# Design review: a nanobody against a DUF3553 domain protein

The target was a DUF3553 domain-containing protein from Terriglobia, and the sequence used may be only one domain of it.

Target sequence: MATKQPYAPGAQVEHGKFGLGSVVTCTDEYIVIKFDDHGEKKFISSMALASLKKSDRTPPVEKRATRARKKVAAPPPAAPPTPASQT

The binder was a 122-residue nanobody (VHH), numbered sequentially rather than by an antibody scheme.

Starting design: QVQLVESGGGLVQAGGSLRLSCAASGRGSGIIIVGWFRQAPGKERDIVAAIDTDTGATYYADSVKGRFTISRDNAKNTVYLQMNSLKPEDTAVYYCNAQYDVGDGGYAGASWGQGTQVTVSS

The target site comprised strand residue H15, the G16–F18 loop, the E40–I44 strand, and helical residues S46, M47, L49, A50 and S51. Every structure and outcome here came from a prediction model, and none was measured in a lab. A script chose each round's mutations and applied them to the best design so far. Mutated residues are always the binder's.

## Round 1: I33->L + G103->E + A108->L

I33 in CDR1 and G103 and A108 in CDR3 had no contacts to assign, because the starting design could not be placed reliably. The triple mutant ranked better and was kept. L33 packed against target F43 and M47, and L108 against target F18, K41 and F43, while E103 found no lasting partner. The leucines plausibly anchored the binder on a hydrophobic patch, though no mutation was tested alone.

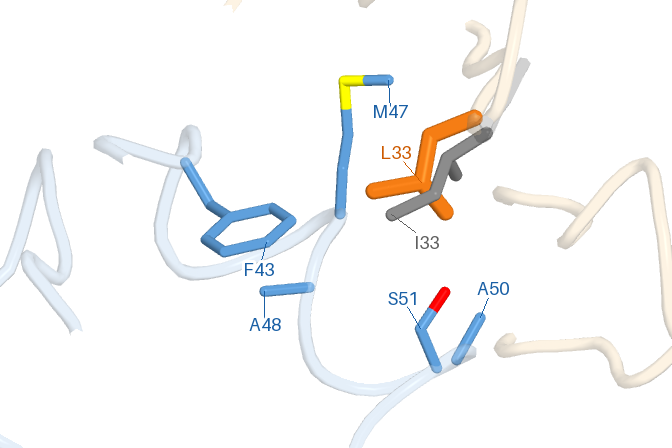
I33->L beside target F43, M47, A50 and S51, with the old side chain gray, the new one orange and target residues blue. Dashes in these pictures mark polar contacts in a single prediction; the text goes by what most predictions agree on, which may be fewer bonds.

## Round 2: A57->S

A57 in CDR2 only grazed target A50. The calculation favored serine, which was carried forward. Its hydroxyl hydrogen-bonded to the backbone of target A50, a polar contact that a methyl group cannot make and that probably helped in this design.

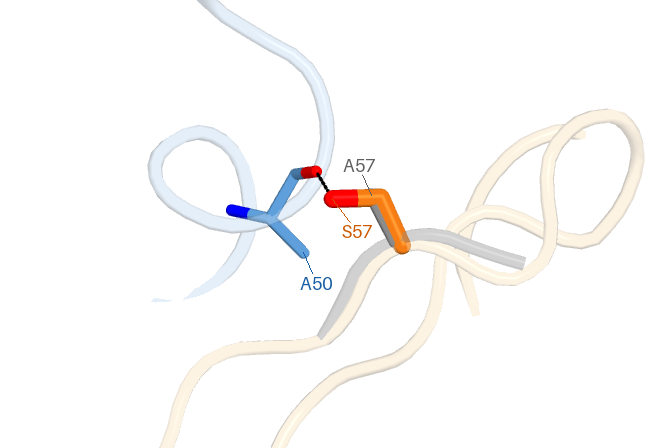
A57->S near target A50, with the old binder laid onto the new pose.

## Round 3: G30->T + A110->T

G30 in CDR1 had no steady contact, and A110 in CDR3 brushed target P77. The pair gave a predicted gain and was retained. The pose shifted, leaving T30 lightly against target K17 and T110 against target I44, while binder I32 gained packing on target K17. The repositioning may have mattered more than either threonine's faint contact.

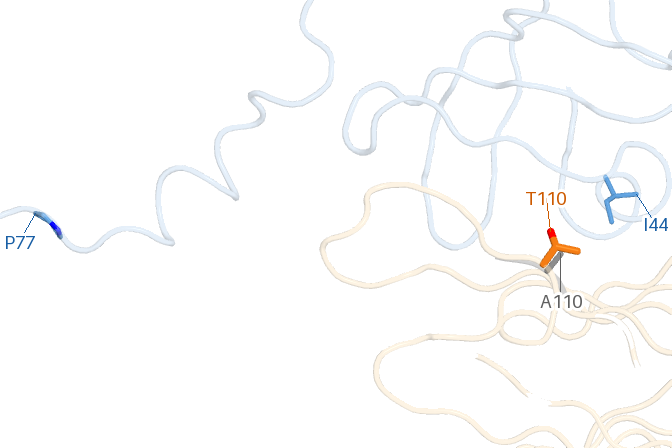
A110->T with target I44 and P77.

## Round 4: G106->P

G106 in CDR3 lay lightly against target E40 and K41. Proline ranked lower and was dropped. It also skimmed target K42, and binder G105 gained a backbone hydrogen bond to target K41, so the contacts did not explain the loss.

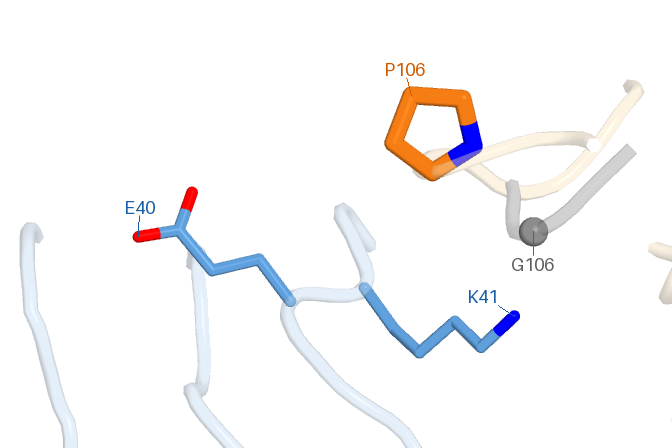
G106->P beside target E40 and K41.

## Round 5: I32->W + D101->Y

I32 in CDR1 and D101 in CDR3 both packed on target K17 and F18, and D101 formed salt bridges with target K17 and K41. The variant ranked far worse and was discarded. No reliable pose remained. Two large aromatic rings may have overcrowded the same target loop, although their separate effects were unknown.

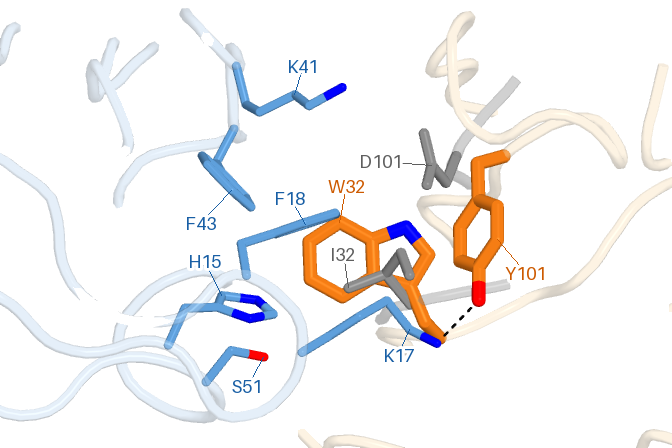
I32->W + D101->Y among target K17, F18, K41 and F43.

## Round 6: S57->G + D101->L + G106->P + G109->L

S57 hydrogen-bonded to target A50, D101 held its two salt bridges, G106 grazed target E40 and K41, and G109 had no regular partner. The combination was computed to be favorable and became the best design so far. L101 packed on target F18, which binder L108 released, and P106 made a backbone hydrogen bond to target K41. G57 only brushed target A50, and L109 stayed uninvolved.

The salt bridges were therefore dispensable here, perhaps because leucine suited the aromatic ring. Proline at 106, disfavored alone, was accommodated in this company, but no single mutation could be credited.

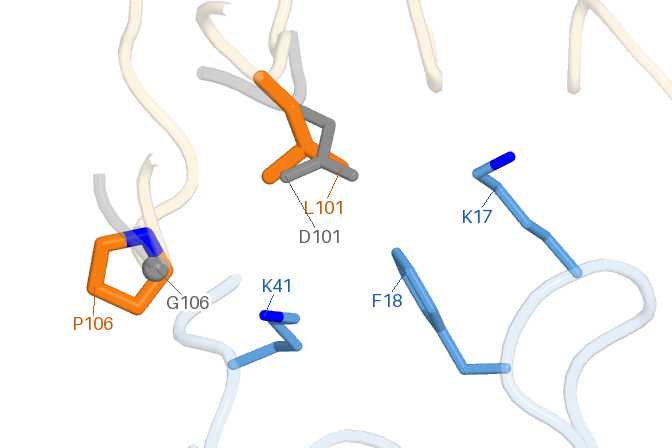
D101->L + G106->P near target K17, F18 and K41, with the old binder laid onto the new pose.

## Round 7: D104->G

D104 in CDR3 made no steady target contact. The ranking held level, and the mutation was not kept. Glycine made none either, suggesting that this side chain contributed little to the interface.

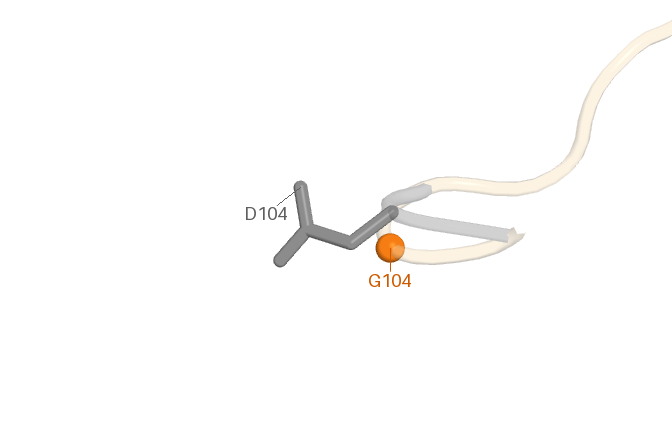
D104->G, with the old binder laid onto the new pose and no target residue close enough to draw.

## Round 8: L33->V + T53->A

L33 packed on target F43 and M47, while T53 in CDR2 lacked a consistent contact. This design ranked higher, and both mutations were carried forward. V33 retained only target M47, and A53 remained unengaged. The smaller side chains may have fitted more comfortably, but the contacts alone did not account for the gain.

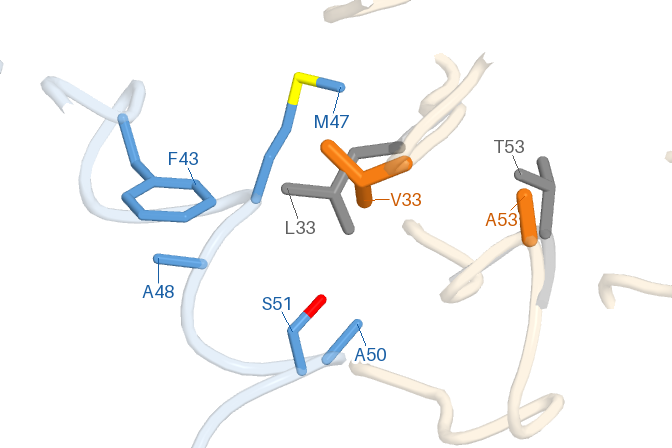
L33->V + T53->A with target F43, M47, A50 and S51.

## Round 9: G57->E + Y59->W

In CDR2, G57 grazed target A50 and Y59 packed on target L49 and A50. The result was a predicted loss, so neither mutation stayed. E57 formed a salt bridge with target K53, and W59 kept the tyrosine's partners. Packing on target M47 passed from binder A50 to binder I47, hinting that the extra bulk disturbed the fit along the helix.

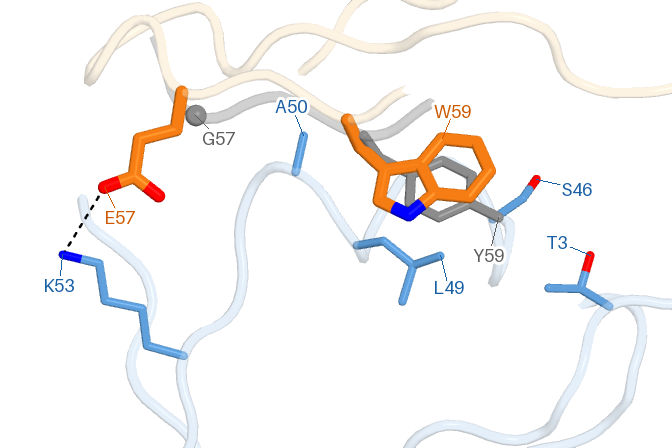
G57->E + Y59->W beside target L49, A50 and K53.

## Round 10: G105->N

G105 in CDR3 made marginal contact with target K41. Asparagine left the ranking essentially unchanged and was not adopted. It had no lasting partner, so that faint contact apparently counted for little.

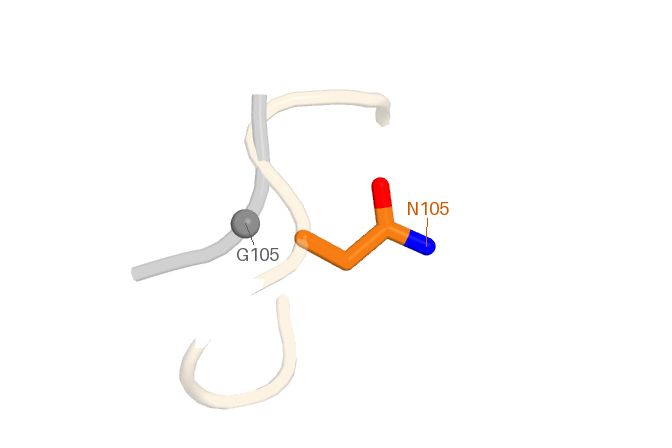
G105->N, with no target residue near enough to draw.

## Round 11: D54->K + P106->Y

D54 in CDR2 brushed target G16, and P106 made its backbone hydrogen bond to target K41. The pair was computed to be neutral and was set aside. In a shifted pose, K54 packed on target G16 and K17 and hydrogen-bonded to the G16 backbone. Y106 kept the bond to target K41, added one to the target E40 backbone and packed on target G39. Binder L108 lost its packing on target K41, which may have offset these additions.

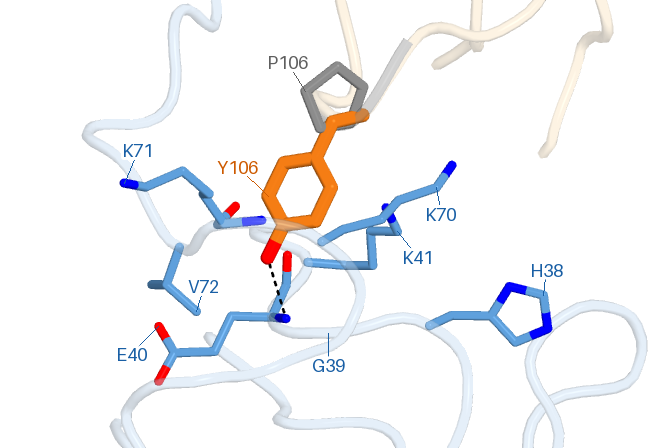
P106->Y near target G39, E40 and K41, with the old binder laid onto the new pose.

## Round 12: V34->L + G35->I + N97->K + Q99->D

V34 and G35 in CDR1 grazed target M47, and N97 in CDR3 packed on it. Q99 packed on target F43 and I44 and hydrogen-bonded to the backbone of target K42 and I44. The calculation strongly disfavored this set, and it was discarded. The binder could no longer be placed with confidence. Added bulk and charge probably crowded the methionine, and aspartate, shorter than glutamine and lacking its amide donor, was unlikely to preserve the strand bonds.

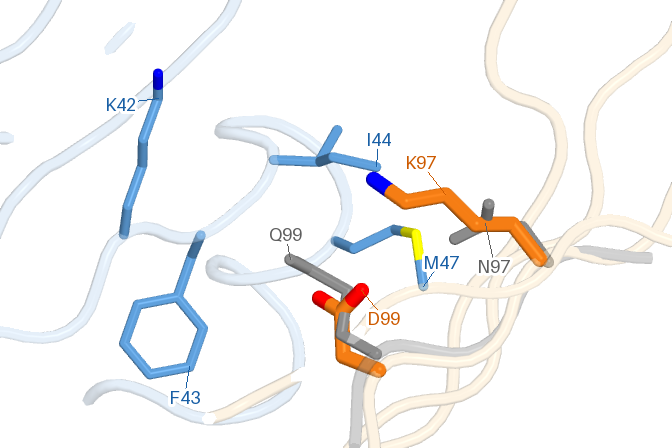
N97->K + Q99->D with target K42, F43, I44 and M47, the variant laid onto the earlier design's pose.

## Round 13: T30->R + G105->N

T30 and G105 lightly touched target K17 and K41, respectively. Neither gain nor loss was predicted, and the best design so far stood. N105 again had no partner. R30 packed on target K17 but brought two positive charges together, so packing and repulsion may have cancelled.

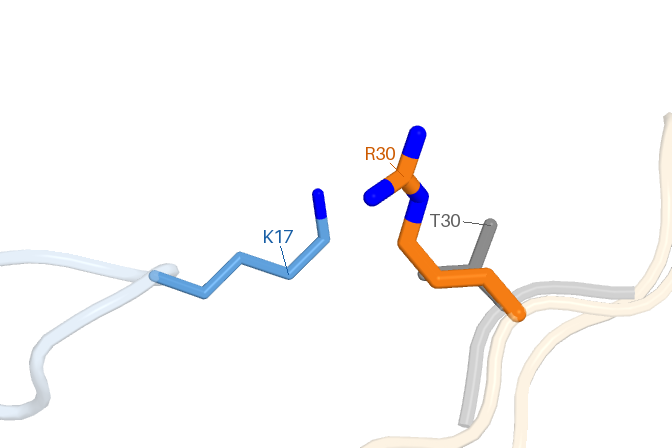
T30->R beside target K17.

## Round 14: G35->I + D52->S + D54->G

G35 skimmed target M47 and D54 skimmed target G16, while D52 in CDR2 packed on and hydrogen-bonded to target S51. The variant ranked far lower and was dropped. It had no dependable pose, like the other variant containing I35. That cast suspicion on bulk beside target M47, although losing the aspartate's bond could also have contributed.

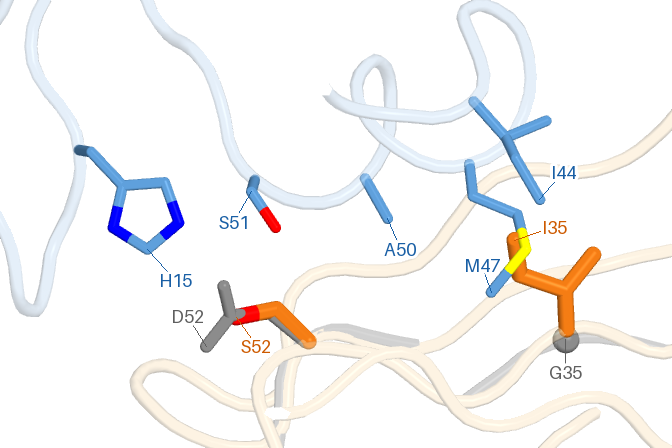
G35->I + D52->S near target M47, A50 and S51, the variant laid onto the earlier design's pose.

## Round 15: V34->A + G57->R + G105->P

V34, G57 and G105 made light contacts with target M47, A50 and K41, respectively. Together the mutations were computed to be unfavorable and were not retained. The pose moved, with A34 still grazing target M47, P105 unengaged and R57 packed on target K53. Long residues of either charge at 57 had now accompanied losses, suggesting that size mattered, though neither was tested alone.

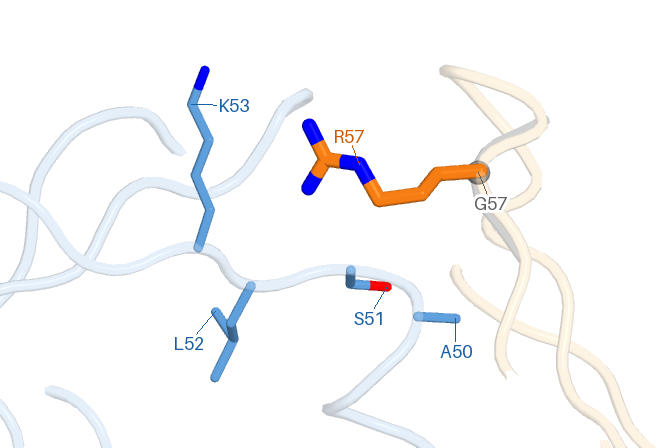
G57->R near target A50 and K53, with the old binder laid onto the new pose.

## Round 16: V33->F + Y59->Q + T110->L

V33 packed on target M47, Y59 packed on target L49 and A50, and T110 brushed target I44. A large predicted loss followed, and the set was discarded. No trustworthy pose emerged. Phenylalanine may have been too big beside the methionine, and glutamine removed the ring that had covered the helix.

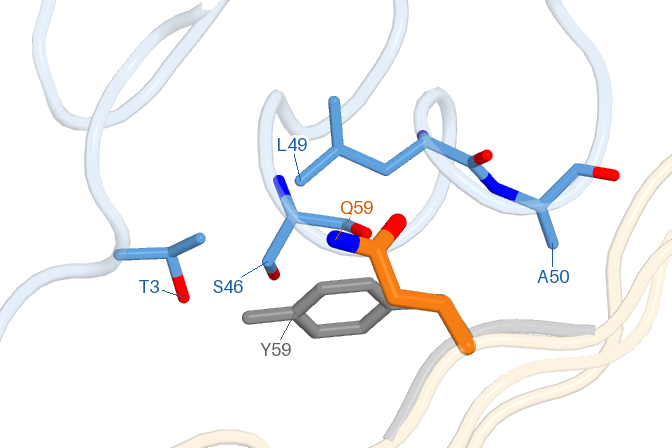
Y59->Q with target S46, L49 and A50, the variant laid onto the earlier design's pose.

## Round 17: G105->N + T110->S

G105 and T110 sat at the fringes of target K41 and I44, respectively. The pair ranked about the same and was not kept. N105 made no steady contact, and S110 still grazed target I44, so the threonine's methyl group seemed unimportant.

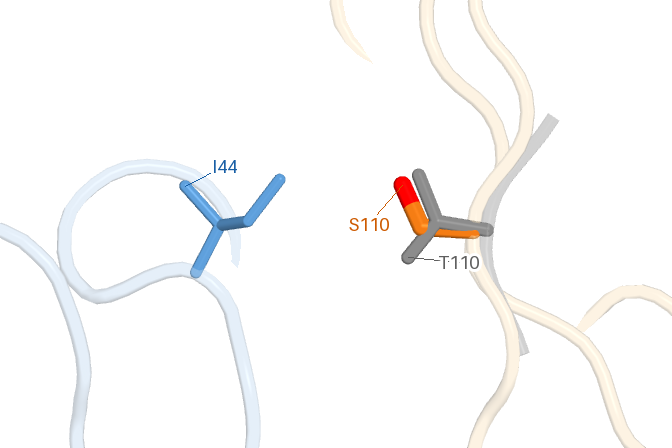
T110->S beside target I44.

## Round 18: V34->D + N97->Q + P106->A + L108->I

V34 grazed target M47 and N97 packed on it, P106 hydrogen-bonded through backbone to target K41, and L108 packed on target K41 and F43. The variant ranked much worse and was left behind. D34, Q97 and I108 kept the same partners, but A106 lost the hydrogen bond. Binder Q99 lost its bond to target K42 and its packing on target F43, and binder I32 released target K17. CDR3 had probably loosened from the strand, and a charge at the normally inward-facing position 34 may have added strain.

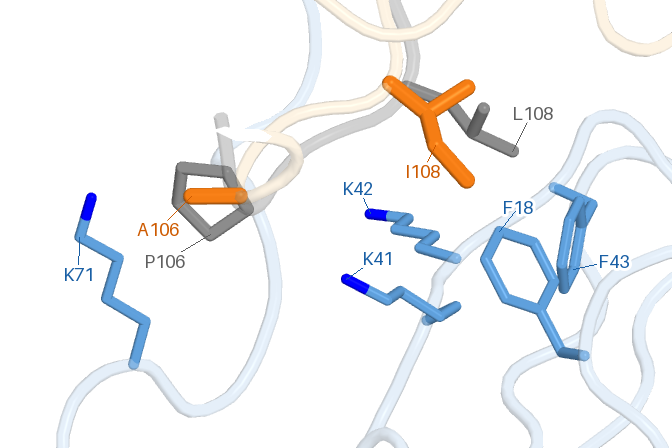
P106->A + L108->I among target F18, K41, K42 and F43, with the old binder laid onto the new pose.

## Round 19: G57->S

G57 rested lightly against target A50. Serine made no appreciable difference to the ranking and was not adopted. It restored the hydrogen bond to the target A50 backbone, so the value of that bond apparently depended on the surrounding design.

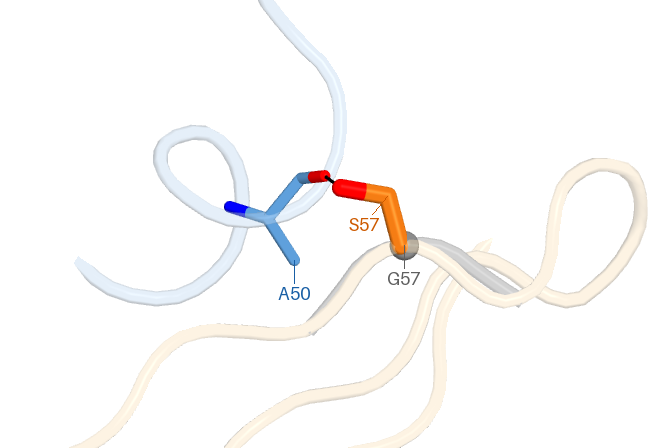
G57->S near target A50, with the old binder laid onto the new pose.

## The final design and what the predictions favor

The best design overall came from round 8. It ranked far better than the start and had a confidently predicted interface. It carried G30->T + I33->V + T53->A + A57->G + D101->L + G103->E + G106->P + A108->L + G109->L + A110->T.

Final design: QVQLVESGGGLVQAGGSLRLSCAASGRGSTIIVVGWFRQAPGKERDIVAAIDADTGGTYYADSVKGRFTISRDNAKNTVYLQMNSLKPEDTAVYYCNAQYLVEDGPYLLTSWGQGTQVTVSS

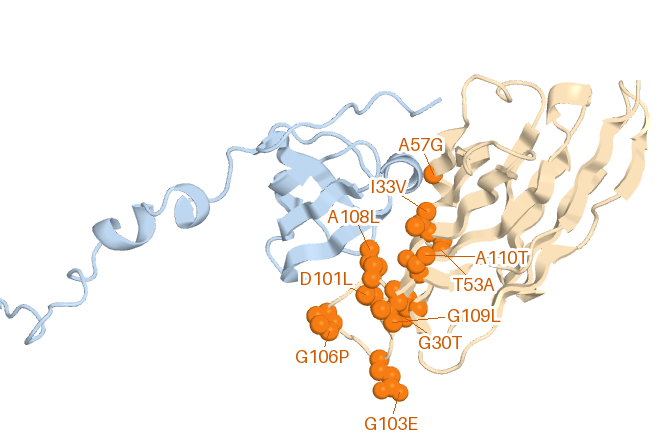
The whole final complex, with the target pale blue, the binder pale orange and side chains that differ from the start as orange spheres.

The predictions favored enclosing target M47 with binder V33, A50, N97 and framework F37, with framework I47 on target S46. Further along the helix, they favored an aromatic residue at binder 59, where tyrosine covered target L49 and A50, and a hydrogen-bond acceptor, D52, for target S51. Binder 57 did best with glycine or serine.

On the target strand, the favored arrangement used the amide of binder Q99 to bond to the K42 and I44 backbone, and a backbone bond from binder 106 to K41. Medium aliphatic side chains completed the modelled interface: binder L108 on target K41 and F43, L101 on target F18, and I32 on target K17 and F18. Binder positions 30, 104, 105 and 110 tolerated substitution.

Extra salt bridges and peripheral contacts did not reliably bring predicted gains. The warnings all came from combined mutations and so remain tentative. The calculations disfavored bulk at binder 33 or 35, charge at 34 or 97, long side chains at 57, paired aromatics at 32 and 101, and replacement of D52, Y59 or Q99.